# Nanobody mutations at the helical surface of YcgZ

The nanobody covered a largely helical surface on YcgZ, a two-component-system connector protein from Erwiniaceae, where hydrophobic side chains lay among charged ones. All structures and outcomes are computational predictions, and none has been measured experimentally.

Target sequence: MRNNTAGNPEAVNSSVTRLIMTSTPTQQETLGEIVVEILSAGKTLNRKSLCMSLLARADRASSAEVEQHYQKLIGLLLR

Starting nanobody: QVQLQESGGGLVQAGGSLRLSCAASERLSSIFLVGWFRQAPGREREFLAQIVPRIGLTYYAESVKDRTTISRDNAKNTVYLEMNNLNADDTGIYFCAALLPSSDNGDGDFDYWGQGTQVTVSS

This is the structural model for those sequences.
Amino acid sequence: MRNNTAGNPEAVNSSVTRLIMTSTPTQQETLGEIVVEILSAGKTLNRKSLCMSLLARADRASSAEVEQHYQKLIGLLLR
Amino acid sequence: QVQLQESGGGLVQAGGSLRLSCAASERLSSIFLVGWFRQAPGREREFLAQIVPRIGLTYYAESVKDRTTISRDNAKNTVYLEMNNLNADDTGIYFCAALLPSSDNGDGDFDYWGQGTQVTVSS
Repeated sequence: MRNNTAGNPEAVNSSVTRLIMTSTPTQQETLGEIVVEILSAGKTLNRKSLCMSLLARADRASSAEVEQHYQKLIGLLLR
Repeated sequence: QVQLQESGGGLVQAGGSLRLSCAASERLSSIFLVGWFRQAPGREREFLAQIVPRIGLTYYAESVKDRTTISRDNAKNTVYLEMNNLNADDTGIYFCAALLPSSDNGDGDFDYWGQGTQVTVSS
């Protein structure tokens, strides 16, 4: 599907968003996102809820690199 | 609701190996953690190893990591524990346990436990 990219601020924002989402975030960035997500949903924050969020993200990962990023975080949380 | 069945216990000579099986009544992919524990009479239950069946991630107790392997076969809904170079201190009842995504428990308490299988190490 062709995005509306030429000279359109919304198209530029979409391109920047997509570029940001294709780069692998740091472990701190990912954990921070998940913590805020869990707390904002009113869920209990613990190793299990963090790991369940990471597993869900790994299932939807766009690449093996991103999947491995989430799996590595699960490993750190369960050590 | 998950039922766990351990098998493979029995009498083993010192220096030998054990290979235990934990068959689950549900698909392993629906379980967050499966752990192996053991308990000698009059002693506290001891954690040995755990696995995240969906991704194969493992963690081992420091005291046994050099001679222990946990693995799974998702097609058979079974988790395995192998331990080599057995000695008398390895005698006890071995349990597998499961922690479900949907339970109220965190990662410290497992939801479901098997009945256990006895392992006796003779000299």

Numbering is sequential along each chain, not an antibody scheme. Each variant was built from and compared with the incumbent, the best design up to that point.

## Leucine 100 to phenylalanine

In the binder's CDR3, Leu100 hydrogen-bonded through its backbone to target Lys48. The mutation probably left predicted binding just as tight, and the incumbent stayed. Phe100 kept the bond, which presumably needed no particular side chain, and binder Gly106 gained a backbone bond to Lys48.

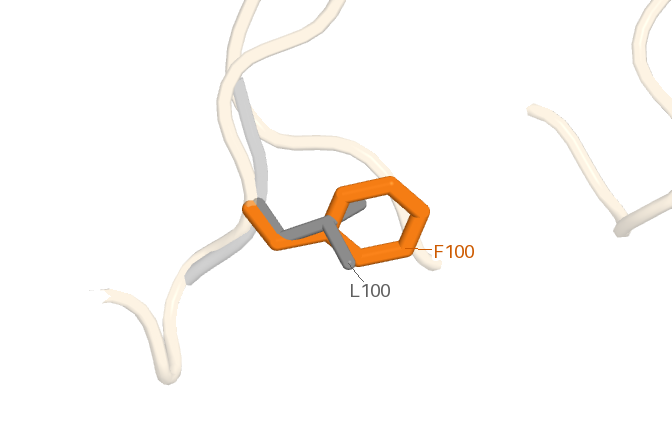
Leucine 100 to phenylalanine, with the old side chain gray and the new orange; target residues, blue elsewhere, are too distant to appear. The close-ups each come from a single predicted structure, whose polar contacts are dashed; only those that persist from model to model count as bonds in the text.

## Phenylalanine 32 to leucine, serine 103 to aspartate, asparagine 105 to serine

Phe32 in CDR1 lay against target Lys48, Cys51, Met52, Leu55 and Leu78, while Ser103 and Asn105 in CDR3 hydrogen-bonded to Lys48. Together, the mutations were predicted to hurt binding. Leu32 reached only Lys48, Asp103 kept only a backbone bond, and Ser105 disengaged. Binder Asp107 also lost its salt bridge to target Arg47, suggesting a loosened CDR3.

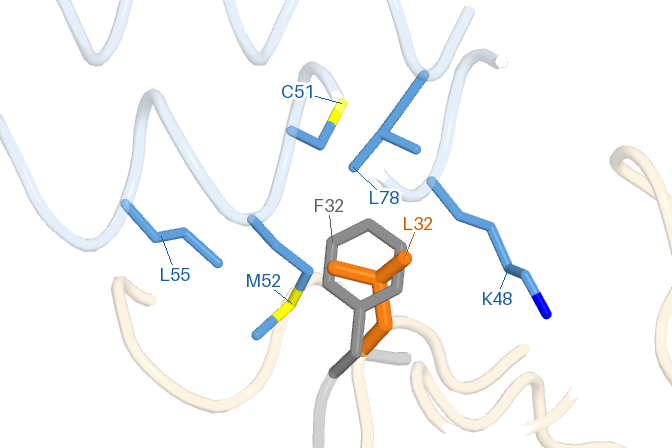
Phenylalanine 32 to leucine, with target Lys48, Cys51, Met52, Leu55 and Leu78.

## Phenylalanine 32 to leucine, serine 103 to aspartate, glycine 106 to proline

The same mutations at 32 and 103 accompanied replacement of Gly106, which grazed target Asn46 and Lys48. For this variant, predicted affinity declined. Leu32 kept most of its packing and Pro106 bonded to Asn46 through its backbone. However, binder Ser103's side-chain bond, Asn105's backbone bond and Asp107's salt bridge disappeared, again possibly implicating CDR3.

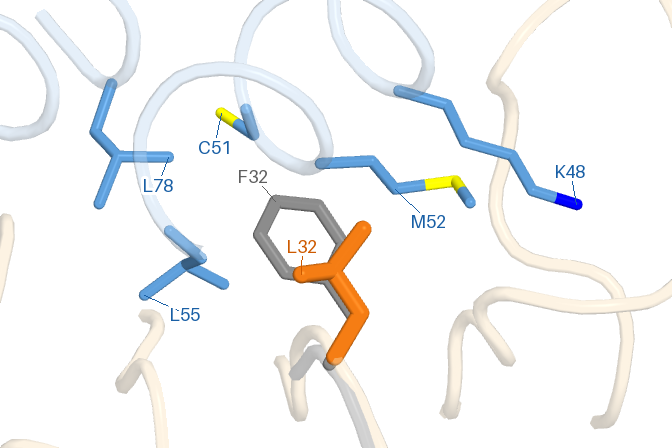
Phenylalanine 32 to leucine, with target Lys48, Cys51, Met52, Leu55 and Leu78.

## Arginine 54 to leucine, leucine 100 to phenylalanine, asparagine 105 to threonine

Arg54 in CDR2 touched target Leu55 and formed a salt bridge with Asp59; Leu100 and Asn105 made backbone bonds to Lys48. The combination seemed to hurt modelled binding severely, yielding no reliable complex. Phe100 alone had been neutral, so the missing positive charge or Thr105 was the likelier cause.

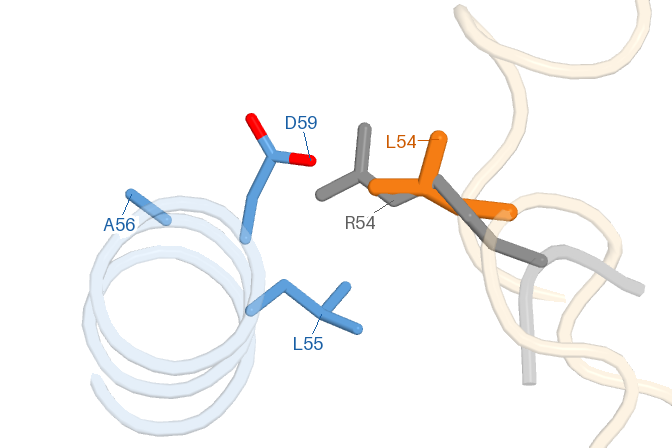
Arginine 54 to leucine, with target Leu55, Ala56 and Asp59.

## Phenylalanine 32 to tryptophan

Phe32 occupied the target patch around Met52, Leu55 and Leu78. Tryptophan probably left the modelled nanobody binding less tightly. It touched the same residues, but binder Leu57 left target Gly75, and Ser103 and Asn105 lost bonds to target Lys48. The larger ring may have displaced neighbouring loops.

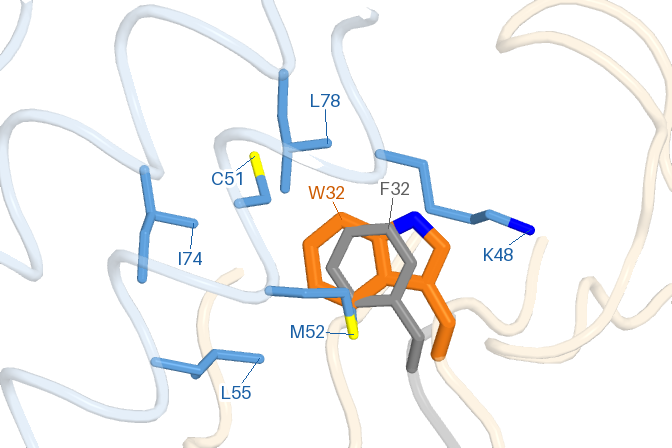
Phenylalanine 32 to tryptophan, with target Lys48, Cys51, Met52, Leu55, Ile74 and Leu78.

## Glycine 106 to tyrosine

Gly106 made only glancing contact with target Asn46 and Lys48. The mutation was predicted not to change binding, and the incumbent stayed. Tyr106 rested against Asn46, a polar loop residue that probably offered an aromatic ring little benefit.

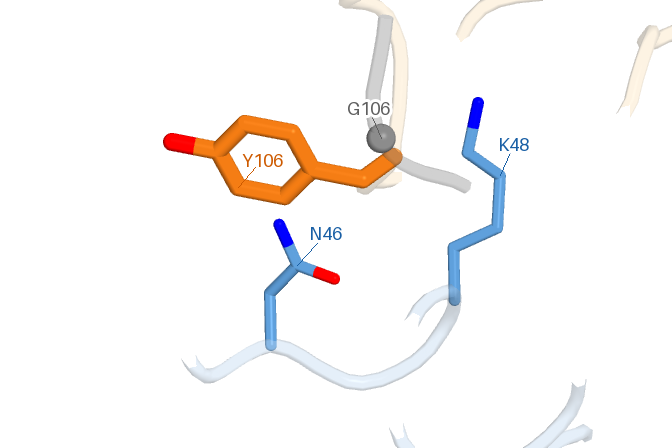
Glycine 106 to tyrosine, with target Asn46 and Lys48.

## Leucine 57 to methionine, serine 103 to proline, aspartate 107 to glutamate

Leu57 in CDR2 contacted target Ile74 and Gly75, Ser103 bonded to Lys48, and Asp107 paired with Arg47. For this variant, predicted affinity fell steeply. No dependable binding geometry emerged. Proline lacks both a hydroxyl and a backbone NH and may have distorted CDR3, but its effect was not isolated.

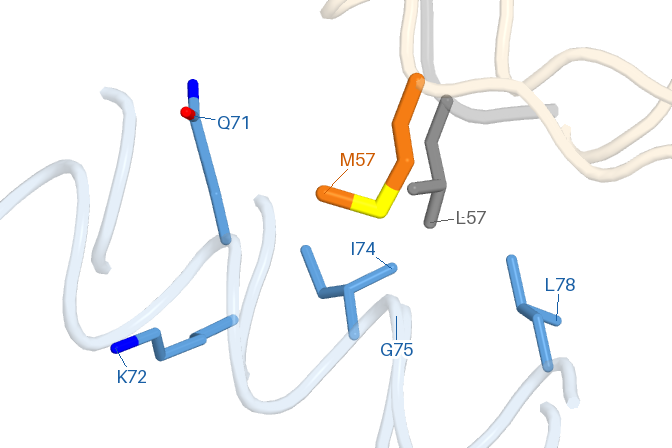
Leucine 57 to methionine, with target Gln71, Lys72, Ile74, Gly75 and Leu78.

## Tyrosine 59 to glutamate

Tyr59 in CDR2 leaned on the target's terminal Arg79. The change seemed to help modelled binding, and this variant became the incumbent. Glu59 still touched Arg79, without a salt bridge. Binder Leu33 reached target Leu78, and Asp107 bonded to the backbone of target Arg47. Charge complementarity or slight reseating may have contributed.

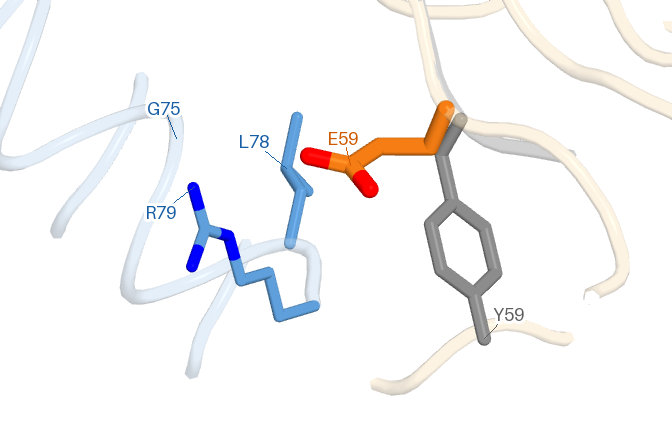
Tyrosine 59 to glutamate, with target Gly75, Leu78 and Arg79.

## Glutamine 50 to glutamate, glutamate 59 to tyrosine, asparagine 105 to tryptophan

Gln50 brushed target Leu78, Glu59 touched Arg79, and Asn105 bonded to Lys48. These mutations probably left predicted binding far weaker, and the nanobody could not be placed reliably. Without contacts to inspect, a charge beside hydrophobic Leu78 and excess bulk at 105 remained conjectures.

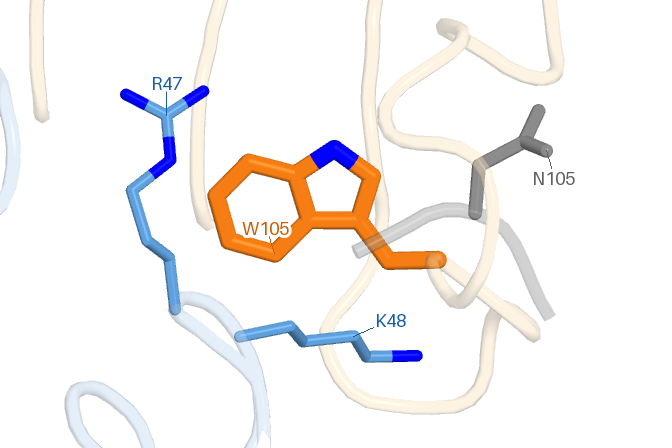
Asparagine 105 to tryptophan, with target Arg47 and Lys48.

## Serine 102 to glycine, serine 103 to aspartate, asparagine 105 to serine

Ser102 skimmed target Lys48, to which Ser103 and Asn105 hydrogen-bonded. The mutations were predicted to hurt binding. Gly102 stayed marginal, Asp103 kept only the backbone bond, and Ser105 lost contact. Despite its complementary charge, aspartate formed no salt bridge, suggesting that geometry mattered more here.

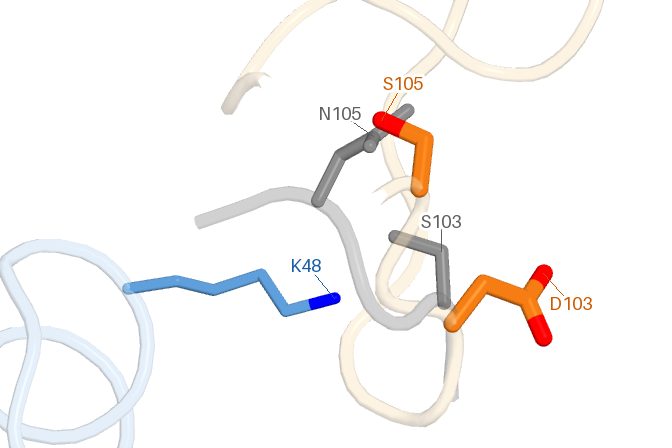
Serine 103 to aspartate and asparagine 105 to serine, with target Lys48.

## Proline 101 to glutamate, aspartate 107 to asparagine, glycine 108 to leucine

Pro101 made a backbone bond to target Lys48 and touched Met52, Asp107 bonded to the Arg47 backbone, and Gly108 had no lasting contact. For this variant, predicted affinity improved, making it the incumbent. Glu101 preserved proline's contacts, Asn107 largely withdrew, and Leu108 settled against target Arg47 and Lys48. Covering their aliphatic stems may have outweighed packing lost at binder Phe32, Ile55 and Leu57.

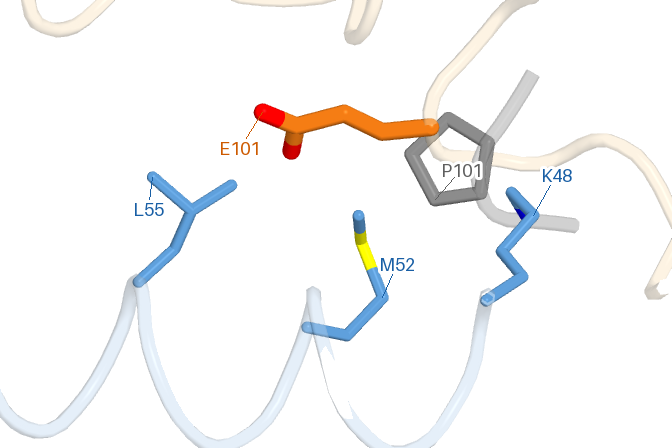
Proline 101 to glutamate, with target Lys48, Met52 and Leu55.

## Phenylalanine 32 to leucine, glutamate 59 to tyrosine, glutamate 101 to tyrosine

Phe32 covered target Cys51, Met52, Leu55 and Leu78; Glu59 now only grazed Gly75 and Arg79; Glu101 contacted Lys48 and Met52. The combination seemed to help modelled binding and became the incumbent.

Leu32 touched only target Lys48, while Tyr101 kept glutamate's contacts and extended to Leu55. Tyr59 lay against target Leu78 and Arg79, hydrogen-bonding to the latter's backbone, and binder Val52 and Leu57 also reached Leu78. These residues plausibly took over much of Phe32's patch, which could explain why two previously unpromising mutations were accommodated here.

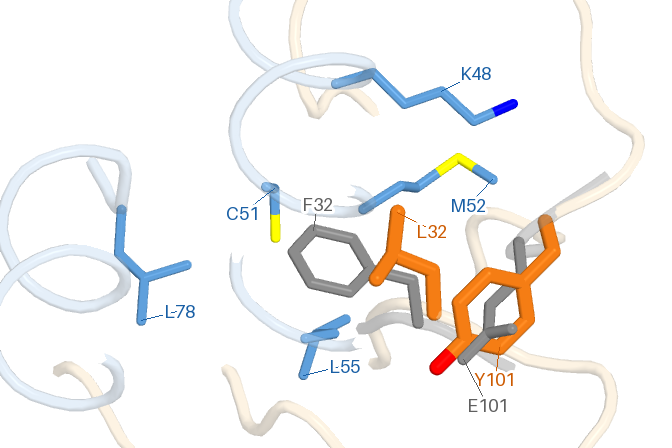
Phenylalanine 32 to leucine and glutamate 101 to tyrosine, with target Lys48, Cys51, Met52, Leu55 and Leu78.

## Serine 102 to tyrosine, glycine 106 to isoleucine, aspartate 109 to serine

Ser102 and Asp109 lightly touched target Lys48 and Arg79, respectively, while Gly106 made backbone bonds with Arg47 and Lys48. The mutations probably left computed binding much weaker. Tyr102 remained peripheral, Ser109 lost contact, and Ile106 met target Asn46 but lost the Arg47 bond. A branched residue may have strained the loop, although the contacts hardly explained so large a decline.

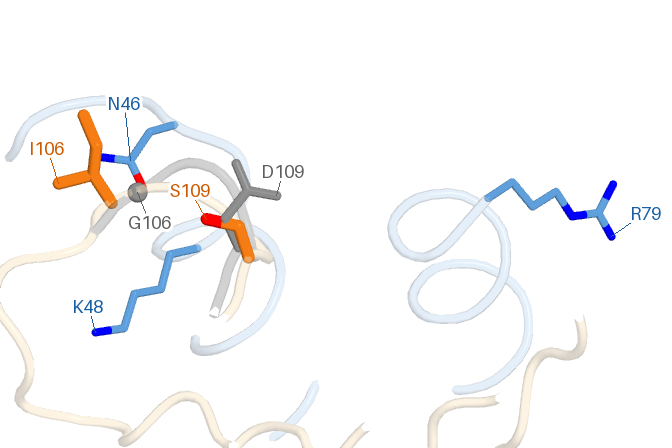
Glycine 106 to isoleucine and aspartate 109 to serine, with target Asn46, Lys48 and Arg79.

## Leucine 33 to asparagine, tyrosine 59 to phenylalanine, serine 103 to methionine

Leu33 grazed target Leu78, Tyr59 engaged Leu78 and Arg79, and Ser103 made a backbone bond to Lys48. The mutations were predicted to hurt binding greatly. Asn33 and Met103 kept the old contacts, but Phe59 shifted from target Arg79 toward Gly75, and binder Val52, Ile55 and Leu57 lost packing. Removing the tyrosine hydroxyl may have unseated CDR2, though this was not tested alone.

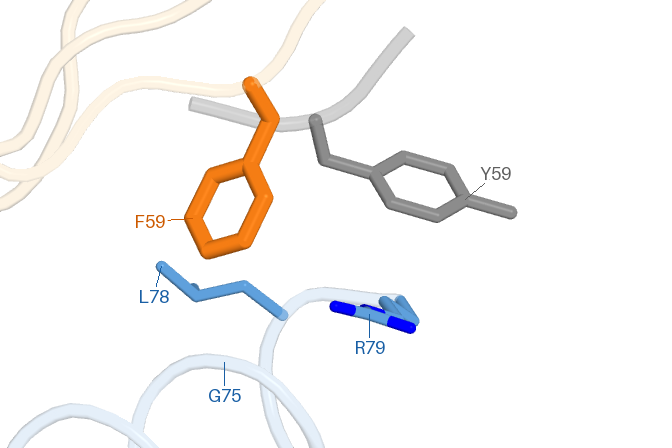
Tyrosine 59 to phenylalanine, with target Gly75, Leu78 and Arg79.

## Leucine 57 to histidine

Leu57 sat against target Ile74 and Leu78. For this variant, predicted affinity dropped sharply. His57 touched only target Gly75, and binder Val52 and Tyr59 lost their packing against Leu78. A polar ring probably suited this hydrophobic cluster poorly.

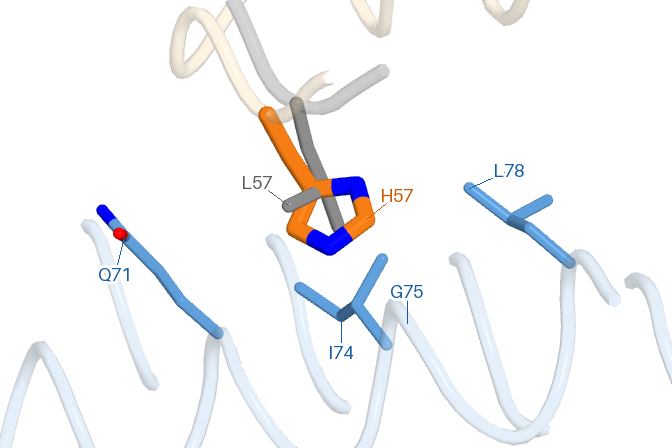
Leucine 57 to histidine, with target Gln71, Ile74, Gly75 and Leu78.

## Tyrosine 101 to proline, serine 103 to aspartate, asparagine 107 to glycine

Tyr101 covered target Met52 and Leu55 and, like Ser103, made a backbone bond to Lys48; Asn107 brushed Arg47. The combination seemed to hurt modelled binding severely. Pro101 retained only Met52, Asp103 disengaged, and Gly107 merely skimmed Lys48. Losing both aromatic packing and backbone bonds probably undermined CDR3.

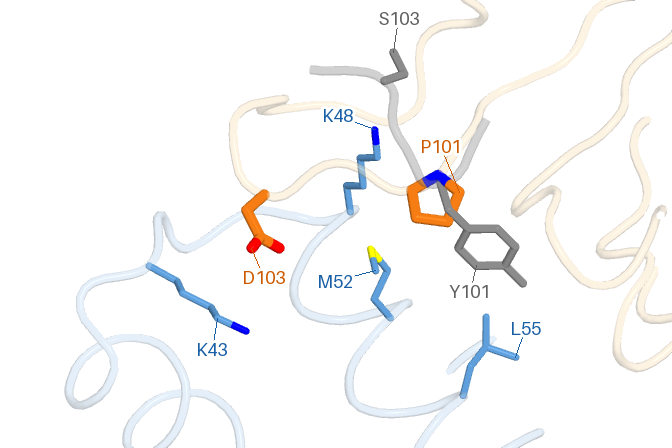
Tyrosine 101 to proline and serine 103 to aspartate, with target Lys43, Lys48, Met52 and Leu55.

## The final design and what the target wants

The best design carried phenylalanine 32 to leucine, proline 101 to tyrosine, aspartate 107 to asparagine and glycine 108 to leucine, with Tyr59 restored. It was predicted to bind far better than the start, through a confidently modelled interface.

Final nanobody: QVQLQESGGGLVQAGGSLRLSCAASERLSSILLVGWFRQAPGREREFLAQIVPRIGLTYYAESVKDRTTISRDNAKNTVYLEMNNLNADDTGIYFCAALLYSSDNGNLDFDYWGQGTQVTVSS

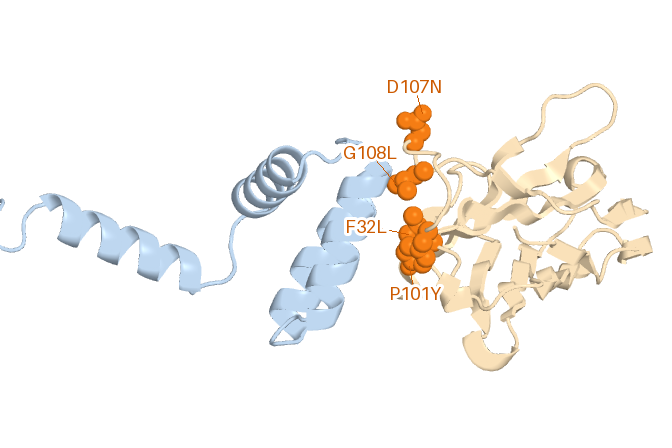
The final complex, with the target pale blue, the binder pale orange and side chains differing from the start as orange spheres.

The predictions favored hydrophobic cover for target Leu55, Ile74 and Leu78, supplied by binder Val52, Ile55 and especially Leu57. Alongside them, binder Arg54 offered a positive charge to target Asp59, and Tyr59 gave the Arg79 backbone a hydrogen-bonding partner, although glutamate had been preferred in an earlier background.

Around target Arg47 and Lys48, the models favored backbone bonds from binder Tyr101, Ser103 and Gly106, together with nonpolar packing. Tyr101 covered target Met52 and Leu55, while Leu108 lay against Arg47, Lys48, Cys51 and Leu77. Both arrived with other mutations, so their individual contributions remained uncertain.

The predictions argued directly against tryptophan at binder position 32 and histidine at 57. They also favored preserving Ser103 and Asn105, since every variant that replaced either fared worse, though always alongside other mutations. Aromatic rings at 100 or 106 brought no predicted gain.